Researcher: The target is a GYD domain-containing protein from Actinomycetes: MYISIVLWNLKDSEATVESLREYLRDYAVDAFSTLKGMRMKTWFADSEKGYWGAVYLWDGVNMENPLSVSRAIELIGYPPTTTSVFAVEAIAEGVSVIESFAGVGRAFEEASATDPVGESA

The starting nanobody, numbered sequentially along its chain, is: EVQLVESGGGLVQPGGSLRLSCAASGFTISSYFMSWVRQAPGKGLEWIGRISDEGKAYYNPSLKSLVTISRDNSKNTLYLQMNSLRAEDTATYYCARMDLFLEGLDYWGQGTTVTVSS

This is the structural model for those sequences.
Amino acid sequence: MYISIVLWNLKDSEATVESLREYLRDYAVDAFSTLKGMRMKTWFADSEKGYWGAVYLWDGVNMENPLSVSRAIELIGYPPTTTSVFAVEAIAEGVSVIESFAGVGRAFEEASATDPVGESA
Amino acid sequence: EVQLVESGGGLVQPGGSLRLSCAASGFTISSYFMSWVRQAPGKGLEWIGRISDEGKAYYNPSLKSLVTISRDNSKNTLYLQMNSLRAEDTATYYCARMDLFLEGLDYWGQGTTVTVSS
């Protein structure tokens, strides 16, 4: 098994962490959910510094090319700024209150229709 | 050894057309996604587009009407057709192989320079 990490510095892109949440919510999570040979993909970001990226967990065999479904390069306008690949040495499956990762993450958090803070008082 | 050699650059007038070539060796071009990128003087890298292992091309939306990516598997060669060239298209153009795991570029050519000037 392998992990790979892709990271964009968005400083030269018109895309933002916020605009890329739409891509994740409306397309990417579903598109990658059927990718062969990929056990899990986690997207991460730092909105203040303008970093956006993902970690893949790969089986290492029978892998479908993620570029067949990814549109990140088109949306950002350039390839990842930093990339890395590592062999998996071990995995721990911890204890979590999260039963499913479906719909998890900041891309699935909607702005409240009510005011942001303290309005329910 | 993986090698990518771009050719076909040069001086062209505004409104002209140019076709760049990228000869690949050490791997089979149709087994990979391949990409064209460019770098204008004093600017960062700009992605032009990519072609899939199945031959489907994807383009930077701002360049889509001006460029066409194709390949000839029998010659192991990637092409970039550019039309309606403008002074802002002056750059060094690079052919690159895309990494299967990383969505990034793992091997690059030396580049070929295109100058658009009247």
């Amino acid at each position: 098994m392998y992990i790979s990490i892709v990271l964009w510095n968005l400083k030269d892109s018109e895309a933002t962490v916020e605009s890329l949440r739409e891509y994740l919510r409306d397309y990417a999570v579903d598109a990658f959910s059927t990718l062969k040979g990929m056990r899990m993909k986690t997207w991460f970001a730092d909105s203040e510094k303008g970093y956006w990226g993902a970690v893949y967990l790969w089986d290492g065999v029978n892998m479908e090319n993620p570029l067949s479904v990814s549109r990140a390069i088109e949306l950002i306008g350039y390839p990842p700024t930093t990339t890395s690949v590592f062999a998996v040495e071990a995995i721990a499956e911890g204890v979590s209150v999260i039963e499913s990762f479906a719909g998890v993450g900041r891309a699935f958090e909607e702005a409240s229709a009510t005011d942001p803070v303290g309005e329910s008082a | 050894e993986v090698q990518l050699v771009e050719s076909g650059g040069g001086l062209v007038q505004p409104g002209g057309s140019l076709r760049l070539s990228c000869a690949a060796s050490g791997f089979t071009i149709s087994s990979y996604f391949m990409s064209w990128v460019r770098q204008a003087p004093g600017k960062g890298l700009e992605w032009i587009g990519r072609i899939s292992d199945e031959g489907k091309a994807y383009y930077n939306p701002s360049l889509k009407s001006l460029v066409t990516i194709s390949r000839d598997n029998s010659k192991n060669t990637l092409y970039l057709q550019m039309n309606s060239l403008r002074a802002e298209d002056t750059a060094t153009y690079y052919c690159a192989r895309m990494d299967l795991f990383l969505e990034g570029l793992d091997y690059w050519g030396q580049g070929t320079t295109v100058t658009v000037s009247s």

Modeller: Every structure and effect on binding here comes from a prediction model and its assessment of the interface, with nothing measured.

Researcher: What does R50W do in the binder's CDR2?

Modeller: Predicted affinity decreases. Arg50 forms a salt bridge with target Glu74 and hydrogen-bonds to the backbone of Leu67 and Ser70. Tryptophan lacks arginine's charge and multiple donors, which probably explains the loss, though the variant cannot be placed reliably. The start remains the incumbent.

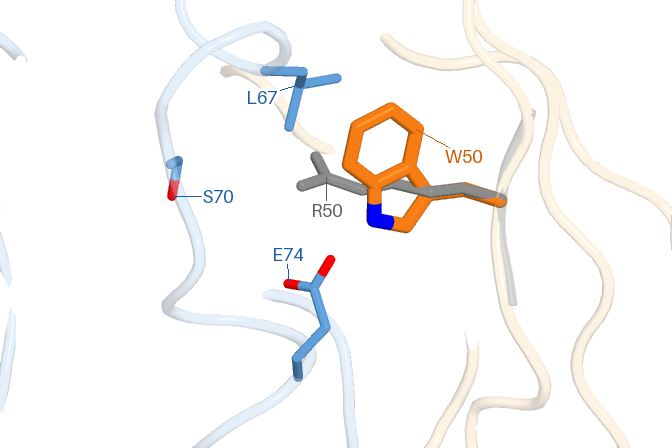
R50W overlaid on the earlier pose, with the old side chain gray, the new one orange, and target Leu67, Ser70 and Glu74 blue. In every panel, a dashed line is a polar contact in that particular model; the text follows the consensus of the predictions, so the two can differ.

Researcher: And M98E+L100G+E103G, in CDR3?

Modeller: Computed binding goes down. In the incumbent, Met98 rests against target Leu67 and Leu100 against Asn65, while Glu103 pairs with target Lys41 and hydrogen-bonds to Tyr56 and Ser70. The glycines remove contacting side chains and Glu98 brings charge to a nonpolar spot, but the pose is uncertain and the effects cannot be separated.

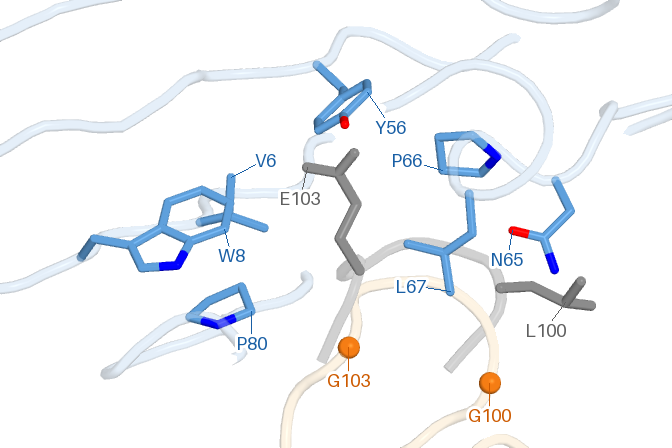
E103G and L100G near target Tyr56, Asn65 and Leu67.

Researcher: How about F33W+E103T?

Modeller: That is expected to be a weaker binder. Phe33, in CDR1, lies against target Asn65, Leu67 and Ser68. Tryptophan keeps an aromatic face, whereas short, neutral threonine cannot reproduce Glu103's salt bridge. Without a dependable pose, either mutation could be responsible.

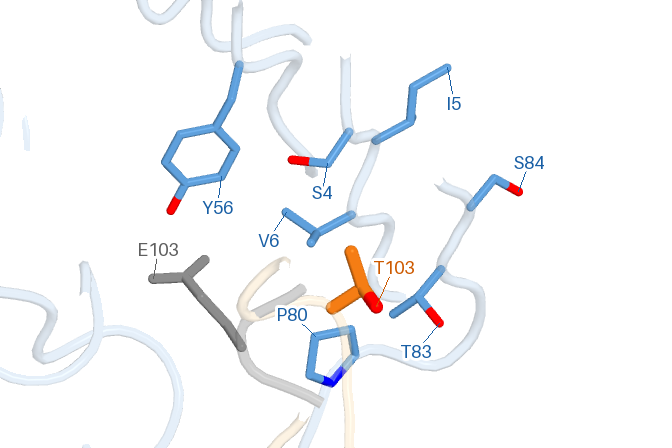
E103T overlaid on the earlier pose, near target Tyr56, Pro80 and Thr83.

Researcher: What happens with E103D+G104R?

Modeller: It is inferior by the score, and its placement is unclear. Aspartate keeps Glu103's charge with less reach. Gly104 only grazes target Pro80 and Thr83, and arginine adds bulk and restricts the backbone there. Both changes might disturb the loop.

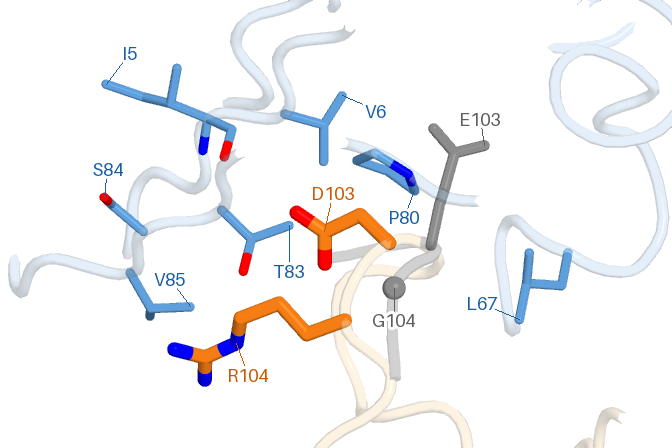
E103D and G104R overlaid on the earlier pose, near target Leu67, Pro80 and Thr83.

Researcher: And L102I alone?

Modeller: Predicted affinity is about the same, so the incumbent stays. Leu102 touches the target's strand residues Ser4, Thr83, Ser84 and Val85. Isoleucine keeps only Thr83, suggesting that the other contacts contribute little.

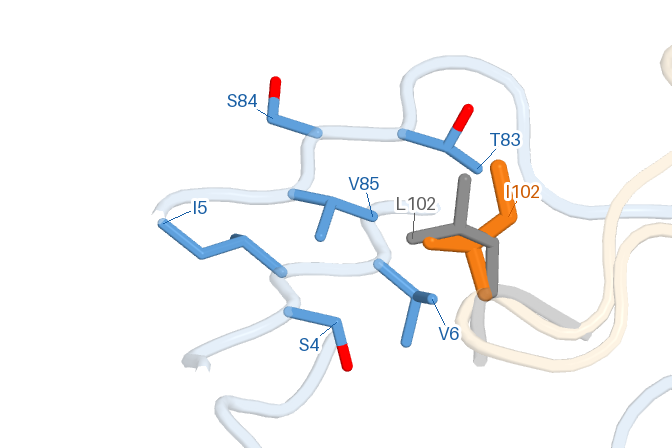
L102I beside target Ser4, Thr83, Ser84 and Val85.

Researcher: What about F33H+L100W+L102T?

Modeller: Predicted affinity increases greatly, and this becomes the incumbent. Where Leu100 meets only target Asn65, Trp100 spreads over Met63, Glu64, Asn65 and Pro66. His33 touches target Leu67 and hydrogen-bonds to Ser68, and Thr102 keeps the Thr83 contact.

Elsewhere, binder Tyr58 gains a hydrogen bond to target Arg71, while Glu103 loses its bonds to Lys41 and Ser70. A broad ring covering the target's loop is a plausible source of the gain, but no mutation is isolated.

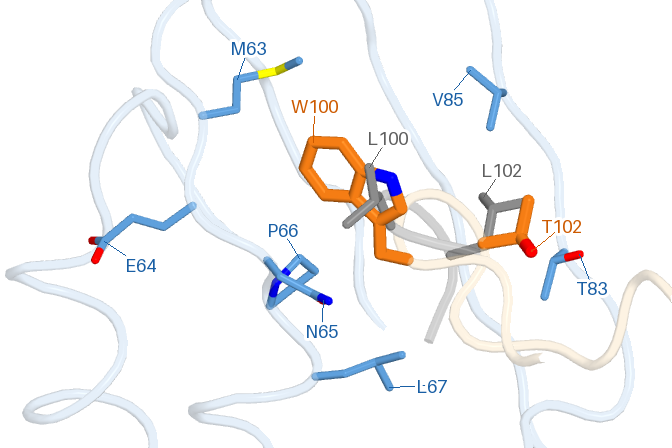
L100W and L102T with target Met63 through Pro66, and Thr83.

Researcher: On that background, what does S31D do?

Modeller: Computed binding is essentially unchanged, and the mutation is not kept. Neither serine nor aspartate at this CDR1 position makes a lasting contact with the target.

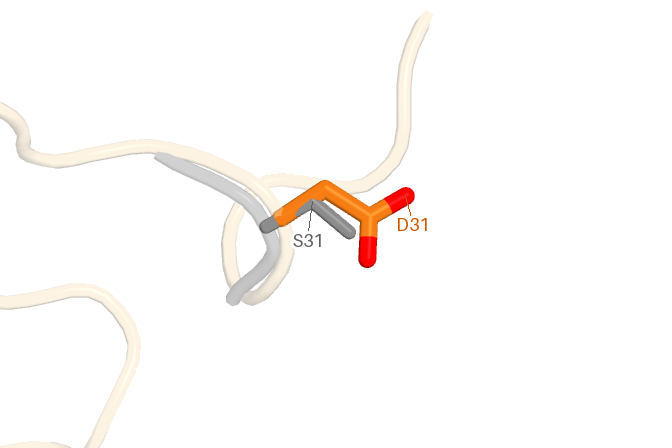
S31D, with no target residue close enough to draw.

Researcher: And F101T, in CDR3?

Modeller: It is predicted to be severely damaging. Phe101 leans on target Met63. Threonine gives that up, and a backbone hydrogen bond to target Ser4 apparently cannot replace the nonpolar packing. Binder Glu103 also loses touch with target Pro80.

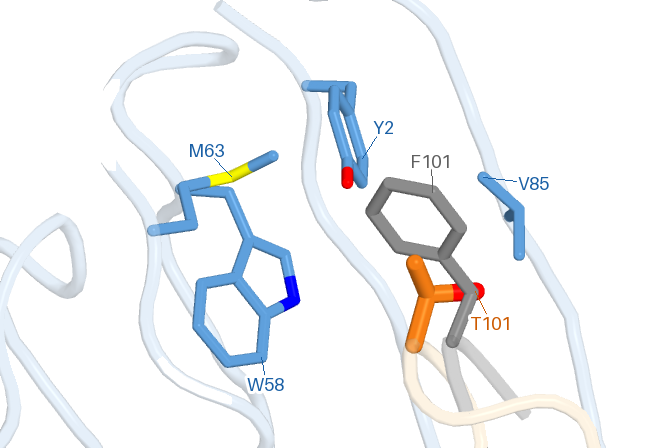
F101T among target Tyr2, Trp58, Met63 and Val85.

Researcher: What about F101G?

Modeller: Computed binding goes down, though less than with threonine. Again the Met63 contact gives way to a backbone bond with target Ser4. Binder Glu103 regains its bond to Ser70, and binder Tyr58 loses its bond to Arg71. Removing the ring probably hurts both variants, but size alone cannot explain why glycine costs less.

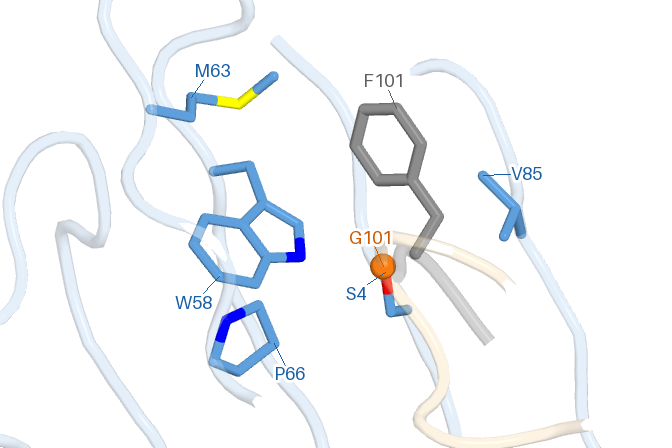
F101G near target Ser4, Trp58 and Met63.

Researcher: How does M98D fare?

Modeller: Predicted affinity decreases sharply. Aspartate still touches target Leu67, but holding a charge against leucine probably carries a desolvation cost that methionine avoids. The binder's framework Trp47 also loses its packing with target Tyr78 and Pro79. Polar gains, including the restored salt bridge from Glu103 to target Lys41, do not compensate.

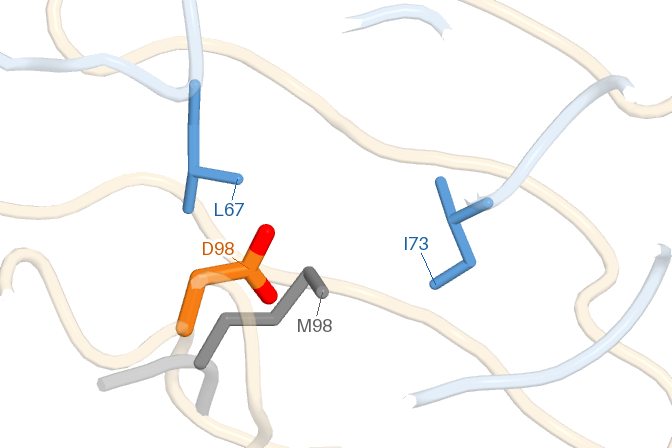
M98D beside target Leu67 and Ile73.

Researcher: And F101W?

Modeller: It is predicted to be tolerated, with no clear gain, so Phe101 stays. Beyond Met63, tryptophan reaches target Tyr2, Trp58 and Val85, and its backbone bonds to Ser4. Either ring seems to suit this largely nonpolar patch, and extra contacts need not raise predicted affinity.

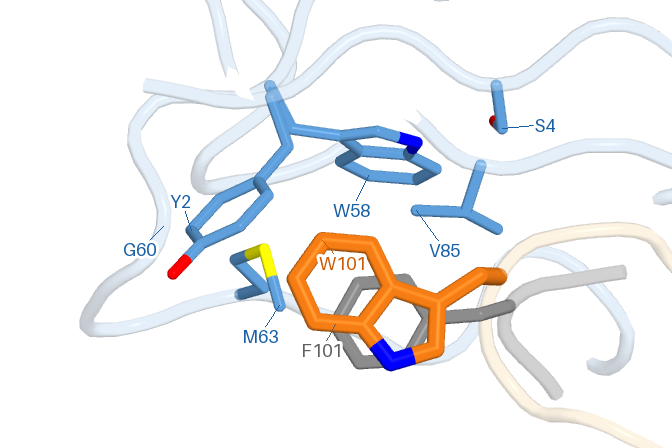
F101W among target Tyr2, Ser4, Trp58, Met63 and Val85.

Researcher: What does R50L+M98Q do?

Modeller: The variant is far inferior by the score, with no trustworthy pose. Leucine cannot make Arg50's bonds to target Glu74 and the nearby backbone, and glutamine makes the partner of target Leu67 polar. Both could contribute.

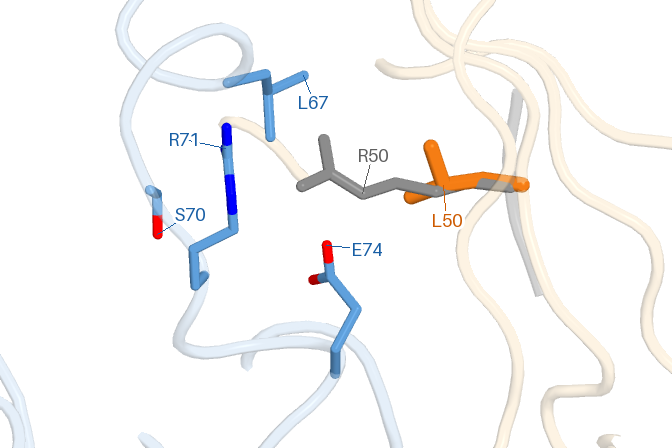
R50L overlaid on the earlier pose, with target Leu67, Ser70, Arg71 and Glu74.

Researcher: And R50K+T102Y?

Modeller: This is expected to be a much weaker binder, and its position on the target is unresolved. Lysine keeps the charge but lacks the forked head that lets arginine bond to several partners. Tyrosine might crowd the strand where Thr102 meets target Thr83, so lysine cannot be blamed alone.

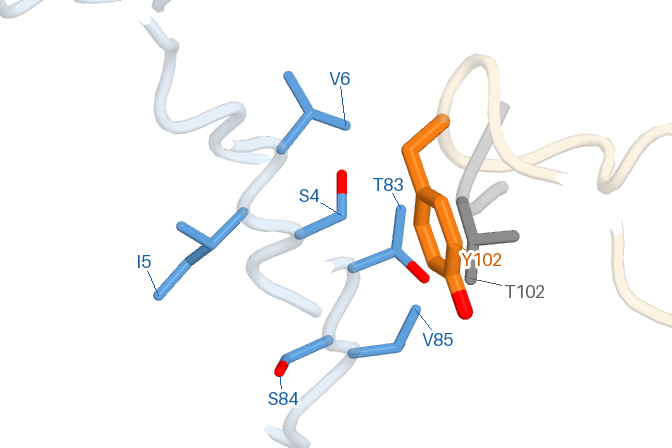
T102Y near target Ser4, Thr83 and Val85.

Researcher: What about H33W?

Modeller: Computed binding goes up, making this the incumbent. Tryptophan keeps target Leu67 and exchanges histidine's hydrogen bond to Ser68 for packing, so a larger, less polar face may suit this helix. Binder Leu45 now touches target Pro79, and Trp47 and Glu103 recover hydrogen bonds to target Gly77 and Ser70 respectively, although binder Tyr58 lets go of Arg71.

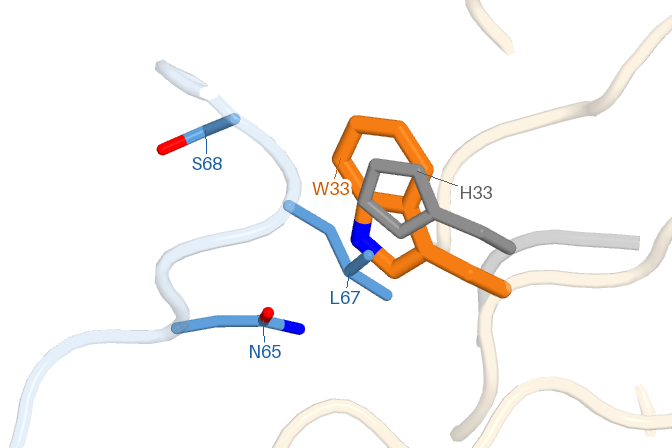
H33W beside target Asn65, Leu67 and Ser68.

Researcher: From there, what does W33F+W100F do?

Modeller: It is superior by the score and is carried forward. Phe33 adds target Asn65 to Leu67 and Ser68. Phe100 keeps target Trp58, Met63, Asn65 and Pro66, trading Leu67 for Glu64, and binder Tyr58 touches Arg71 again. Two smaller rings may share this stretch more comfortably, though neither can be credited separately.

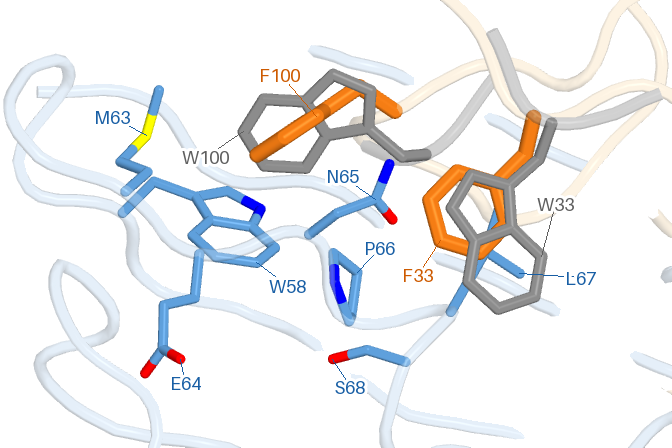
W33F and W100F with target Trp58 and Met63 through Ser68.

Researcher: And L105M, in CDR3?

Modeller: It is predicted to be advantageous and joins the incumbent. Both side chains rest on target Pro79, but now framework Val37 also meets that proline, and Glu103 recovers its salt bridge with target Lys41. Flexible, unbranched methionine may let its neighbours settle closer.

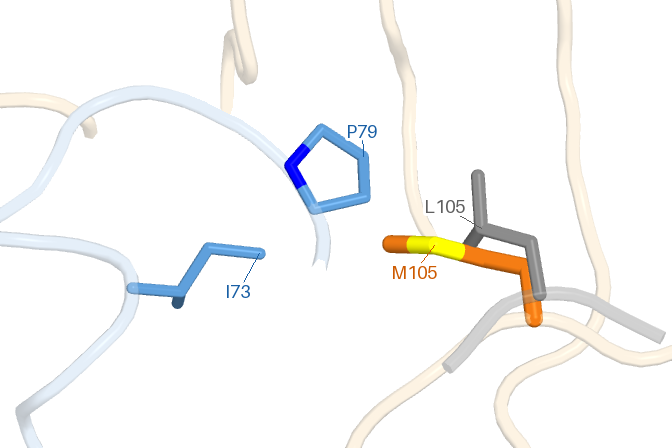
L105M near target Ile73 and Pro79.

Researcher: Which design ranks best overall?

Modeller: The one carrying L100F+L102T+L105M, expected to be a much stronger binder than the start: EVQLVESGGGLVQPGGSLRLSCAASGFTISSYFMSWVRQAPGKGLEWIGRISDEGKAYYNPSLKSLVTISRDNSKNTLYLQMNSLRAEDTATYYCARMDFFTEGMDYWGQGTTVTVSS

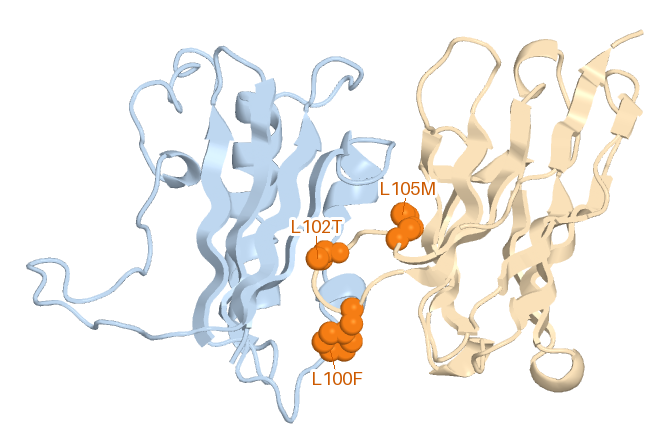
The final complex, with the target pale blue, the binder pale orange, and the side chains of L100F+L102T+L105M as orange spheres.

Researcher: What does this target want from a binder?

Modeller: The predictions favor aromatic rings at binder positions 33, 100 and 101, covering target Trp58 and the stretch from Met63 to Ser68. Phenylalanine serves at all three. They also favor methionine at 98 against target Leu67 and at 105 against Pro79, with framework Val37, Leu45 and Trp47 extending the nonpolar surface. Position 102 seems to need only a modest side chain touching target Thr83.

The favored polar residues are Arg50, bonding to target Glu74 and nearby backbone, and Glu103, reaching target Lys41, Tyr56 and Ser70, although Glu103 is only ever changed alongside other positions. The predictions argue against replacing either, putting an acid at 98, or removing the ring at 101.